# Reading a minibinder's interface with a MarR family protein

The target, a MarR family protein from Natrinema: MSKKSEAESAASSTEEPRPLPEQRFHRLSDLSPSAKFVYKVLCDEGALTQDAITDRTLLPKRTVRYALAKLDQADLVEQRPCIRDARTQYYSPRPIERPDTE

The starting design, an 87-residue minibinder: SEDLFEEIIELLEKAPGGSSRVKKQAINIFRRFRDLIYFFYPPKGSNSKSVRKKVIEFVLDMLKELFPDHYEEFKKVLEEFIKELEQ

Modelled complex:
Amino acid sequence: MSKKSEAESAASSTEEPRPLPEQRFHRLSDLSPSAKFVYKVLCDEGALTQDAITDRTLLPKRTVRYALAKLDQADLVEQRPCIRDARTQYYSPRPIERPDTE
Amino acid sequence: SEDLFEEIIELLEKAPGGSSRVKKQAINIFRRFRDLIYFFYPPKGSNSKSVRKKVIEFVLDMLKELFPDHYEEFKKVLEEFIKELEQ
């Protein structure tokens, strides 16, 4: 009845699997409101740079930076370099799913 | 209606004191959050007092993080709402 045994036993065809969408739901639910808001904006608008997220959320730049760091640590976002400028990172949300509740 | 989120917005709009600009900013951000809030705390079948308290606690956490200078005035309004719900 351990919470960790269910997702990890779903062995994938490659390396260690990323968290399942339901596990990501729990991770996001534990994060700060600003992190939740940043995640929501990414879901609505797709891949964005940190500056674009700041513009869309109207949050302070430092708050966005912390939120993205927390989202990345929780495996809630994917970070990819811009093809035209490798110094620029784009963030994309990884999917979540509310767990079934009886 | 049973839309708790809109009830909270109406309370924030009617709150005495404070800057109306800050209230409008807070309300605009809350409206952009609506789908995420409803994803965690769905309005359908979630009119229980415990779920409503959790939604209000989430709103208070947002206000504390995003509008710290005005948090106490928003808190007073929302705490009165919680008291009314508990009767």

The site is mostly helical. The target offers nonpolar surface at F25, L28, P33 and F37, along with polar S34 and the lysines K36 and K40, while its loops add L58, L59, I96 and R98. The binder faces this site with its second and third helices.

None of these binders has been made or tested, so all structures and binding effects are predictions. Each mutant is built on, and compared with, the best design so far, called the working design. Substitutions are always in the binder, and target residues are labelled as such.

## 1. E to K at position 65

Predicted binding goes down with this substitution. E65 hydrogen-bonds to target S34, including its backbone, whereas the lysine mutant cannot be placed reliably. A carboxylate accepts hydrogen bonds and lysine's ammonium group cannot, which may explain the loss. E65 stays.

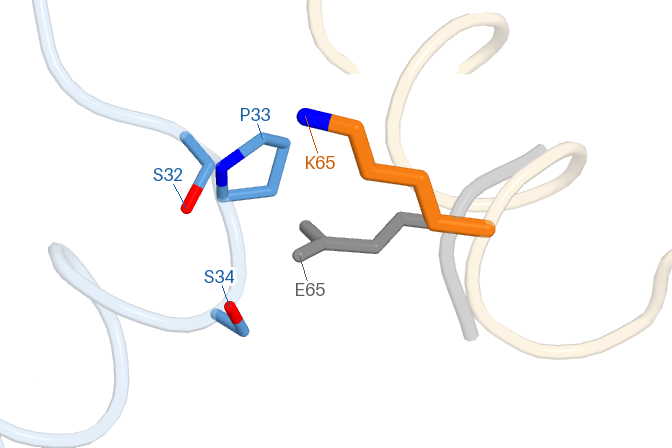
E to K at position 65, laid onto the earlier pose by target S32, P33 and S34, with the old side chain gray, the new one orange and target residues blue. The close-ups each come from a single predicted structure, whose polar contacts are dashed; the discussion ignores those that don't recur across predictions.

## 2. F to V at position 5, F to A at position 33

This mutant's engagement with the target is predicted to intensify greatly. Position 5 has no stable target contact either way. A33 still packs against target F37, while R32 gains a hydrogen bond to the backbone of target D55 and M62 reaches target F37. Removing a bulky ring may let the helices settle closer, though neither substitution is tested alone. Both enter the working design.

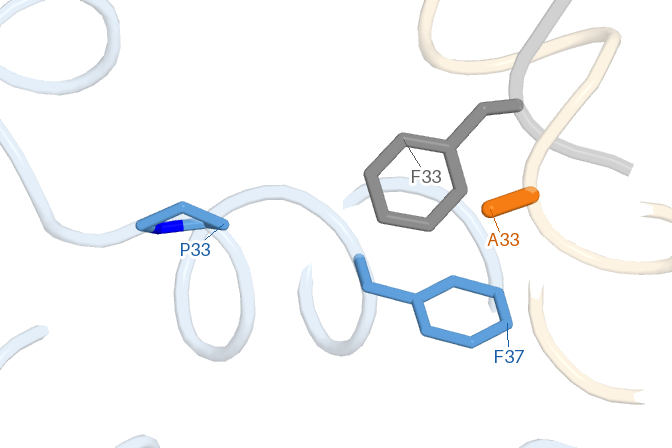
F to A at position 33, with target P33 and F37.

## 3. F to E at position 58, L to I at position 66

Here the modelled binding is weaker than the working design's. E58 keeps the contact with target P33 and adds a salt bridge to target K36. I66 keeps target L59 and adds target P60, but M62 loses target F37. The salt bridge may not repay the cost of drawing a charge out of water. Neither substitution is kept.

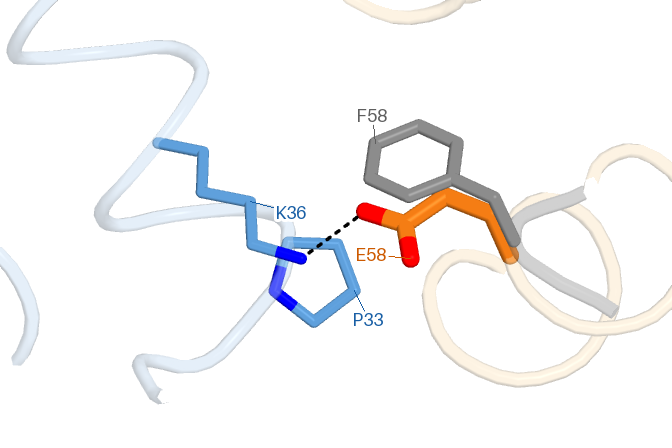
F to E at position 58, with target P33 and K36.

## 4. A to I at position 33, F to Y at position 58

Set against the working design, this pair underperforms in the prediction. I33 still meets target F37, and Y58 adds a hydrogen bond to the backbone of target P33 and packing against target K36. However, R32 loses its contacts with target F37, D55 and L58. Renewed bulk at position 33 plausibly displaces its neighbour, although the tyrosine may share the blame. Both are dropped.

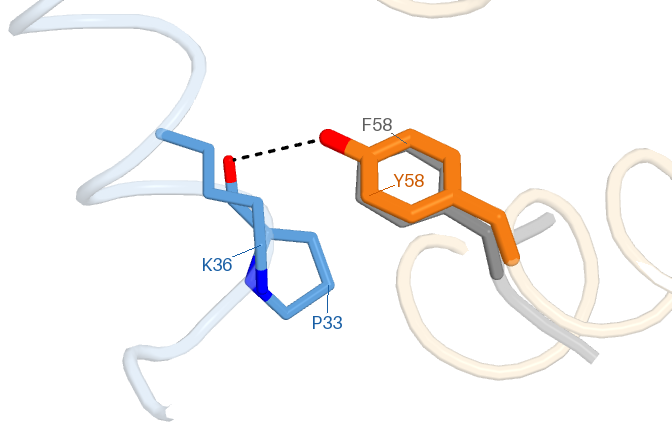
F to Y at position 58, with target P33 and K36.

## 5. D to G at position 35, M to F at position 62

With these substitutions, predicted binding goes up. Position 35 only grazes target K40, before and after. Where M62 meets target P33 and F37, F62 also covers target S34 and L59. The broad ring seems to fill this largely nonpolar patch better, though a contribution from the glycine cannot be excluded. Both are carried forward.

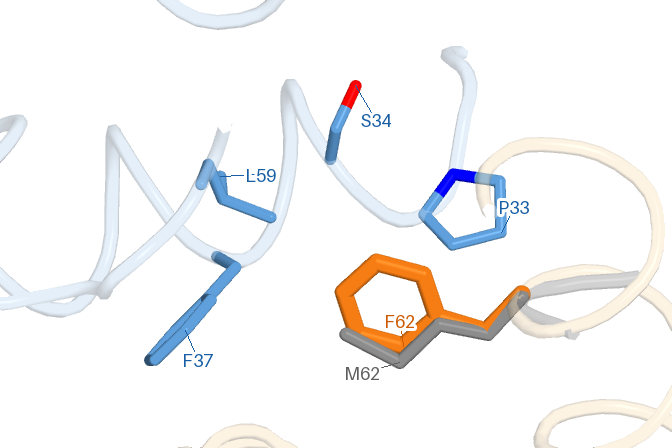
M to F at position 62, with target P33, S34, F37 and L59.

## 6. N to E at position 28

Engagement with the target is expected to remain about steady. Both side chains merely brush target L58, so the new charge probably sits in water, where it matters little. The working design keeps N28.

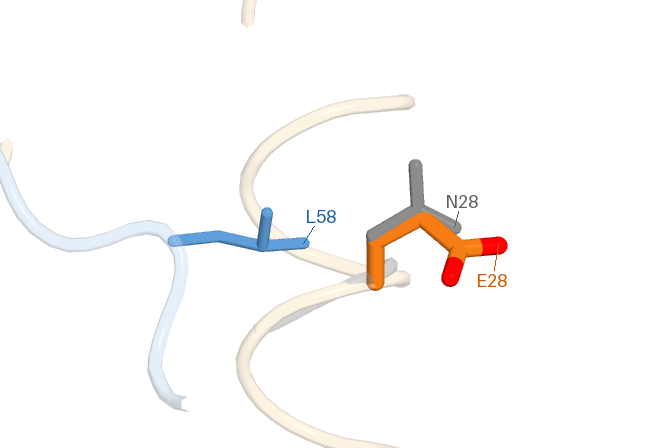
N to E at position 28, with target L58.

## 7. F to Y at position 39

This mutant's computed binding is roughly on par with the working design's. Either residue packs against target F25, K40 and I96 and makes a backbone hydrogen bond to target R98. Tyrosine adds packing on that arginine without evident benefit, suggesting that the shared ring does the work. F39 stays.

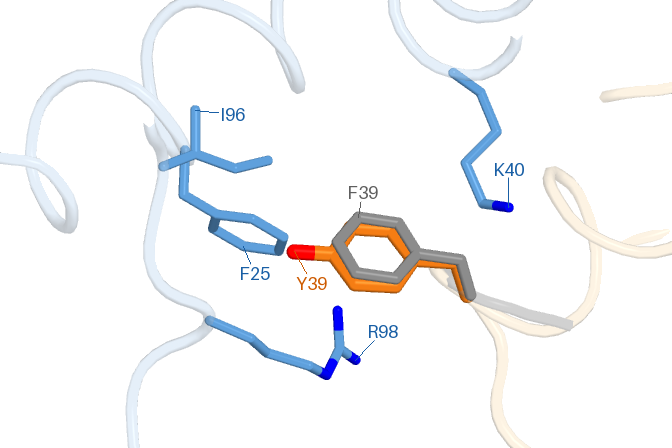
F to Y at position 39, with target F25, K40, I96 and R98.

## 8. L to M at position 36

In predicted binding, this mutant outperforms the working design. Like leucine, methionine lies against target K36, F37 and K40. Elsewhere, F58 gains target K36, while F40 loses target F25 and S29. This trade does not clearly explain the gain, but a flexible, unbranched chain may fit better among the target's ring and lysine stems. M36 joins the working design.

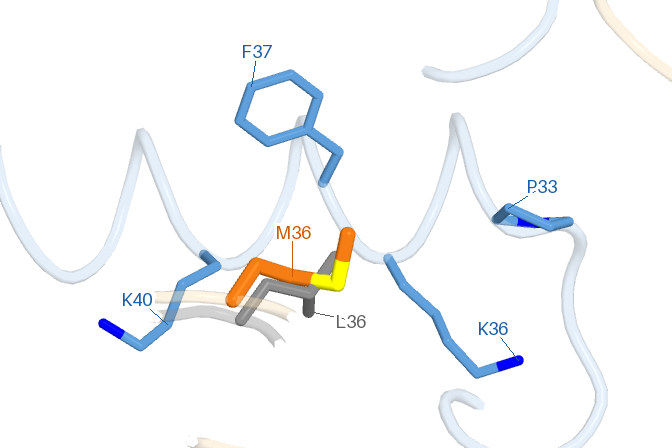
L to M at position 36, with target P33, K36, F37 and K40.

## 9. F to L at position 40, E to H at position 65

Predicted binding falls sharply. L40 retains target K36 but no longer reaches target L28. H65 keeps a hydrogen bond to target S34, yet loses glutamate's packing there and its bond to the backbone. Both positions give something up, so the damage cannot be assigned to just one. The pair is discarded.

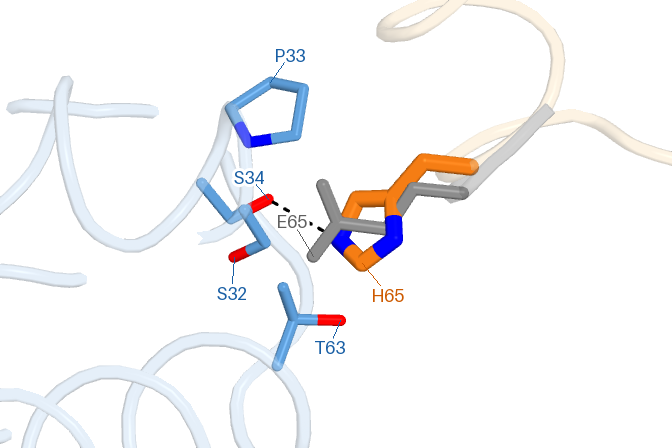
E to H at position 65, with target S32, P33, S34 and T63.

## 10. I to A at position 29, F to Y at position 62

This mutant's modelled engagement fades markedly. I29 rests on target L58 and L59, whereas alanine makes no lasting contact. Y62 holds target P33 and L59 but loses target S34 and F37, perhaps because its hydroxyl fits poorly. R32 also loses target F37 and its bonds to the target backbone at D55 and R56. D61 gains target P33, evidently too little to compensate, and neither substitution is kept.

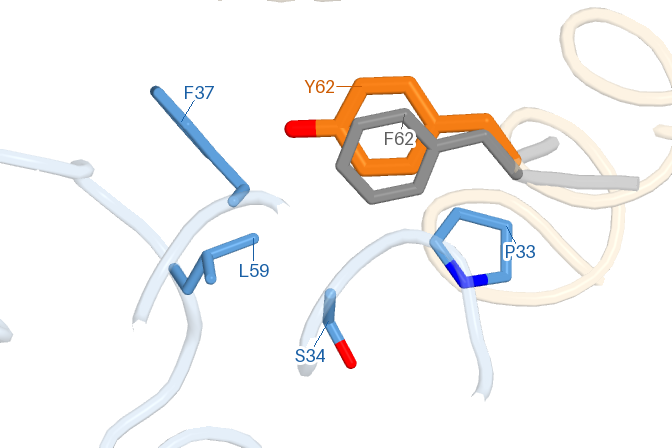
F to Y at position 62, with target P33, S34, F37 and L59.

## 11. I to A at position 29, F to L at position 40

Binding here is computed to be far weaker than the working design's. A29 again lets go of target L58 and L59, and L40 exchanges target L28 for target F25. R32 loses its bond to target D55, although P42 picks up target R98 and D61 picks up target P33. Shrinking two nonpolar side chains probably leaves gaps that these new contacts cannot offset. I29 and F40 remain.

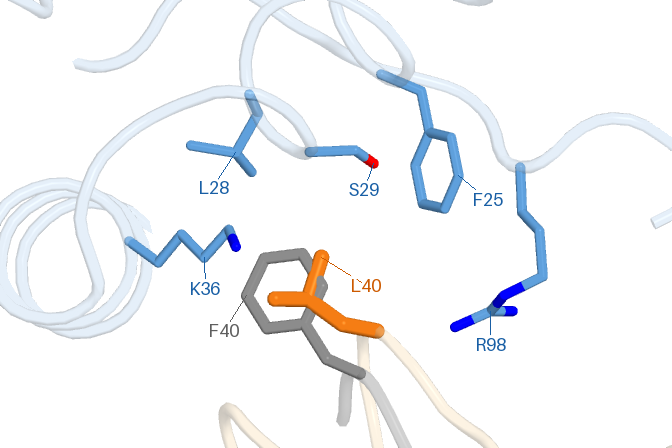
F to L at position 40, with target F25, L28, S29, K36 and R98.

## 12. Q to L at position 25

Predicted binding essentially stays put. Q25 has no consistent target contact, and leucine only skims target L58. Extra nonpolar surface presumably earns little unless it is buried. Q25 is retained.

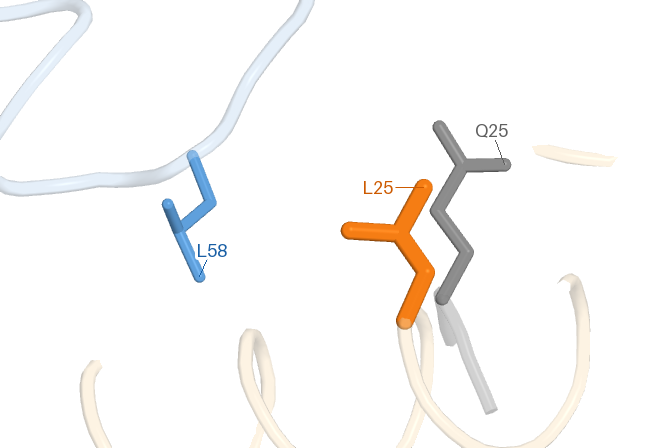
Q to L at position 25, with target L58.

## 13. I to T at position 29, F to L at position 39

Engagement is expected to weaken greatly. In place of isoleucine's packing, the smaller, polar T29 makes only glancing contact with target F37, T57 and L59. L39 preserves the backbone hydrogen bond to target R98 but loses target K40 and I96. Although F40 regains target F25 and S29, lost packing at one or both substituted positions likely dominates. Both substitutions are dropped.

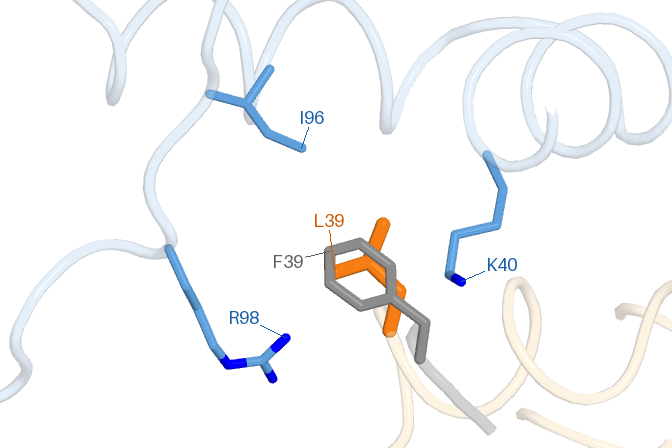
F to L at position 39, with target K40, I96 and R98.

## 14. L to I at position 4, L to A at position 11

Modelled binding is about level with that of the working design. Both positions lie in the first helix and make no stable target contact before or after, which fits the neutral result. Neither is carried forward.

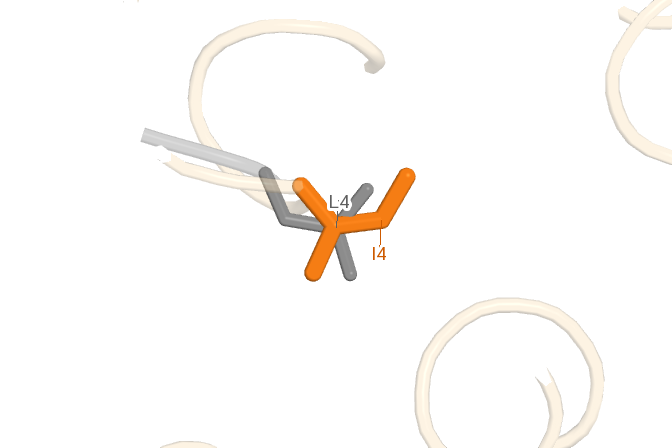
L to I at position 4, with no target residue near enough to draw.

## 15. M to F at position 36, D to M at position 61

This pair is predicted to underperform the working design by a wide margin. F36 meets the same target K36, F37 and K40 as methionine, and position 61 still just grazes target P33. F62 loses target S34, but the contacts alone hardly explain so large a drop. A rigid ring at position 36 may wedge the surfaces apart. The working design is unchanged.

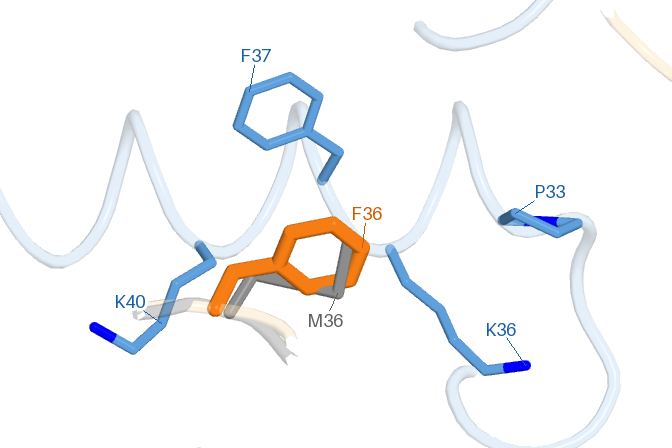
M to F at position 36, with target P33, K36, F37 and K40.

## 16. F to P at position 58, E to N at position 65

Predicted binding drops steeply, and the binder shifts on the target. P58 keeps target P33 but loses target K36, while the shorter N65 gives up the bonds to target S34. I29 loses target L59, and R32 loses target D55 and L58. In the new pose, Q25, I29 and R32 meet target L58, F37 and V41, respectively. Proline may distort the third helix, compounding the loss of its polar anchor. Neither substitution is kept.

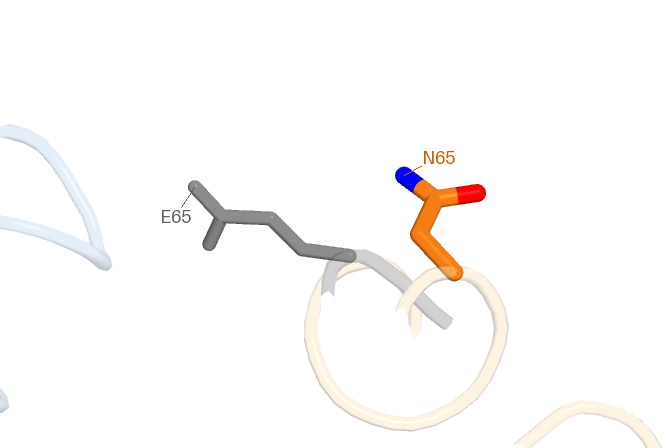
E to N at position 65, with the old binder laid onto the new pose and no target residue near enough to draw.

## The final design and what the target wants

The best design overall is mutant 8, predicted to bind far better than the start. It carries V5, A33, G35, M36 and F62.

Its sequence: SEDLVEEIIELLEKAPGGSSRVKKQAINIFRRARGMIYFFYPPKGSNSKSVRKKVIEFVLDFLKELFPDHYEEFKKVLEEFIKELEQ

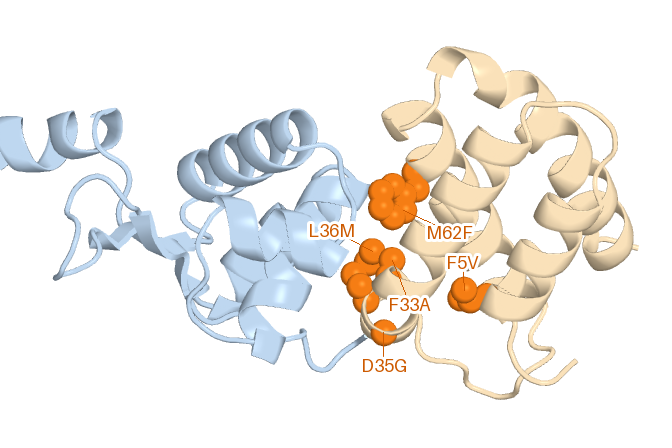
The final complex, with the target pale blue, the binder pale orange and side chains that differ from the start as orange spheres.

The predictions favor a closely fitted nonpolar face secured by hydrogen bonds. On the second helix, this means isoleucine at position 29 against target L58 and L59, a small residue at 33 beside target F37, and flexible methionine at 36, the only gain traced to a single substitution. R32 bonds to the target backbone at D55 and R56. Aromatic rings appear to suit position 39, against target K40 and I96, and position 40, against target L28 and K36.

On the third helix, the predictions favor phenylalanines at 58 and 62 around target P33, and glutamate at 65 to bond with target S34, while L66 rests on target L59.

They disfavor lysine at 65 and, on the less certain evidence of paired substitutions, histidine or asparagine there, smaller residues at 29, 39 or 40, bulk at 33, a ring at 36, tyrosine at 62, and glutamate, tyrosine or proline at 58. The changes at peripheral positions 4, 11, 25 and 28 make little predicted difference, and a new salt bridge or hydrogen bond is no assurance of improvement when other contacts are lost.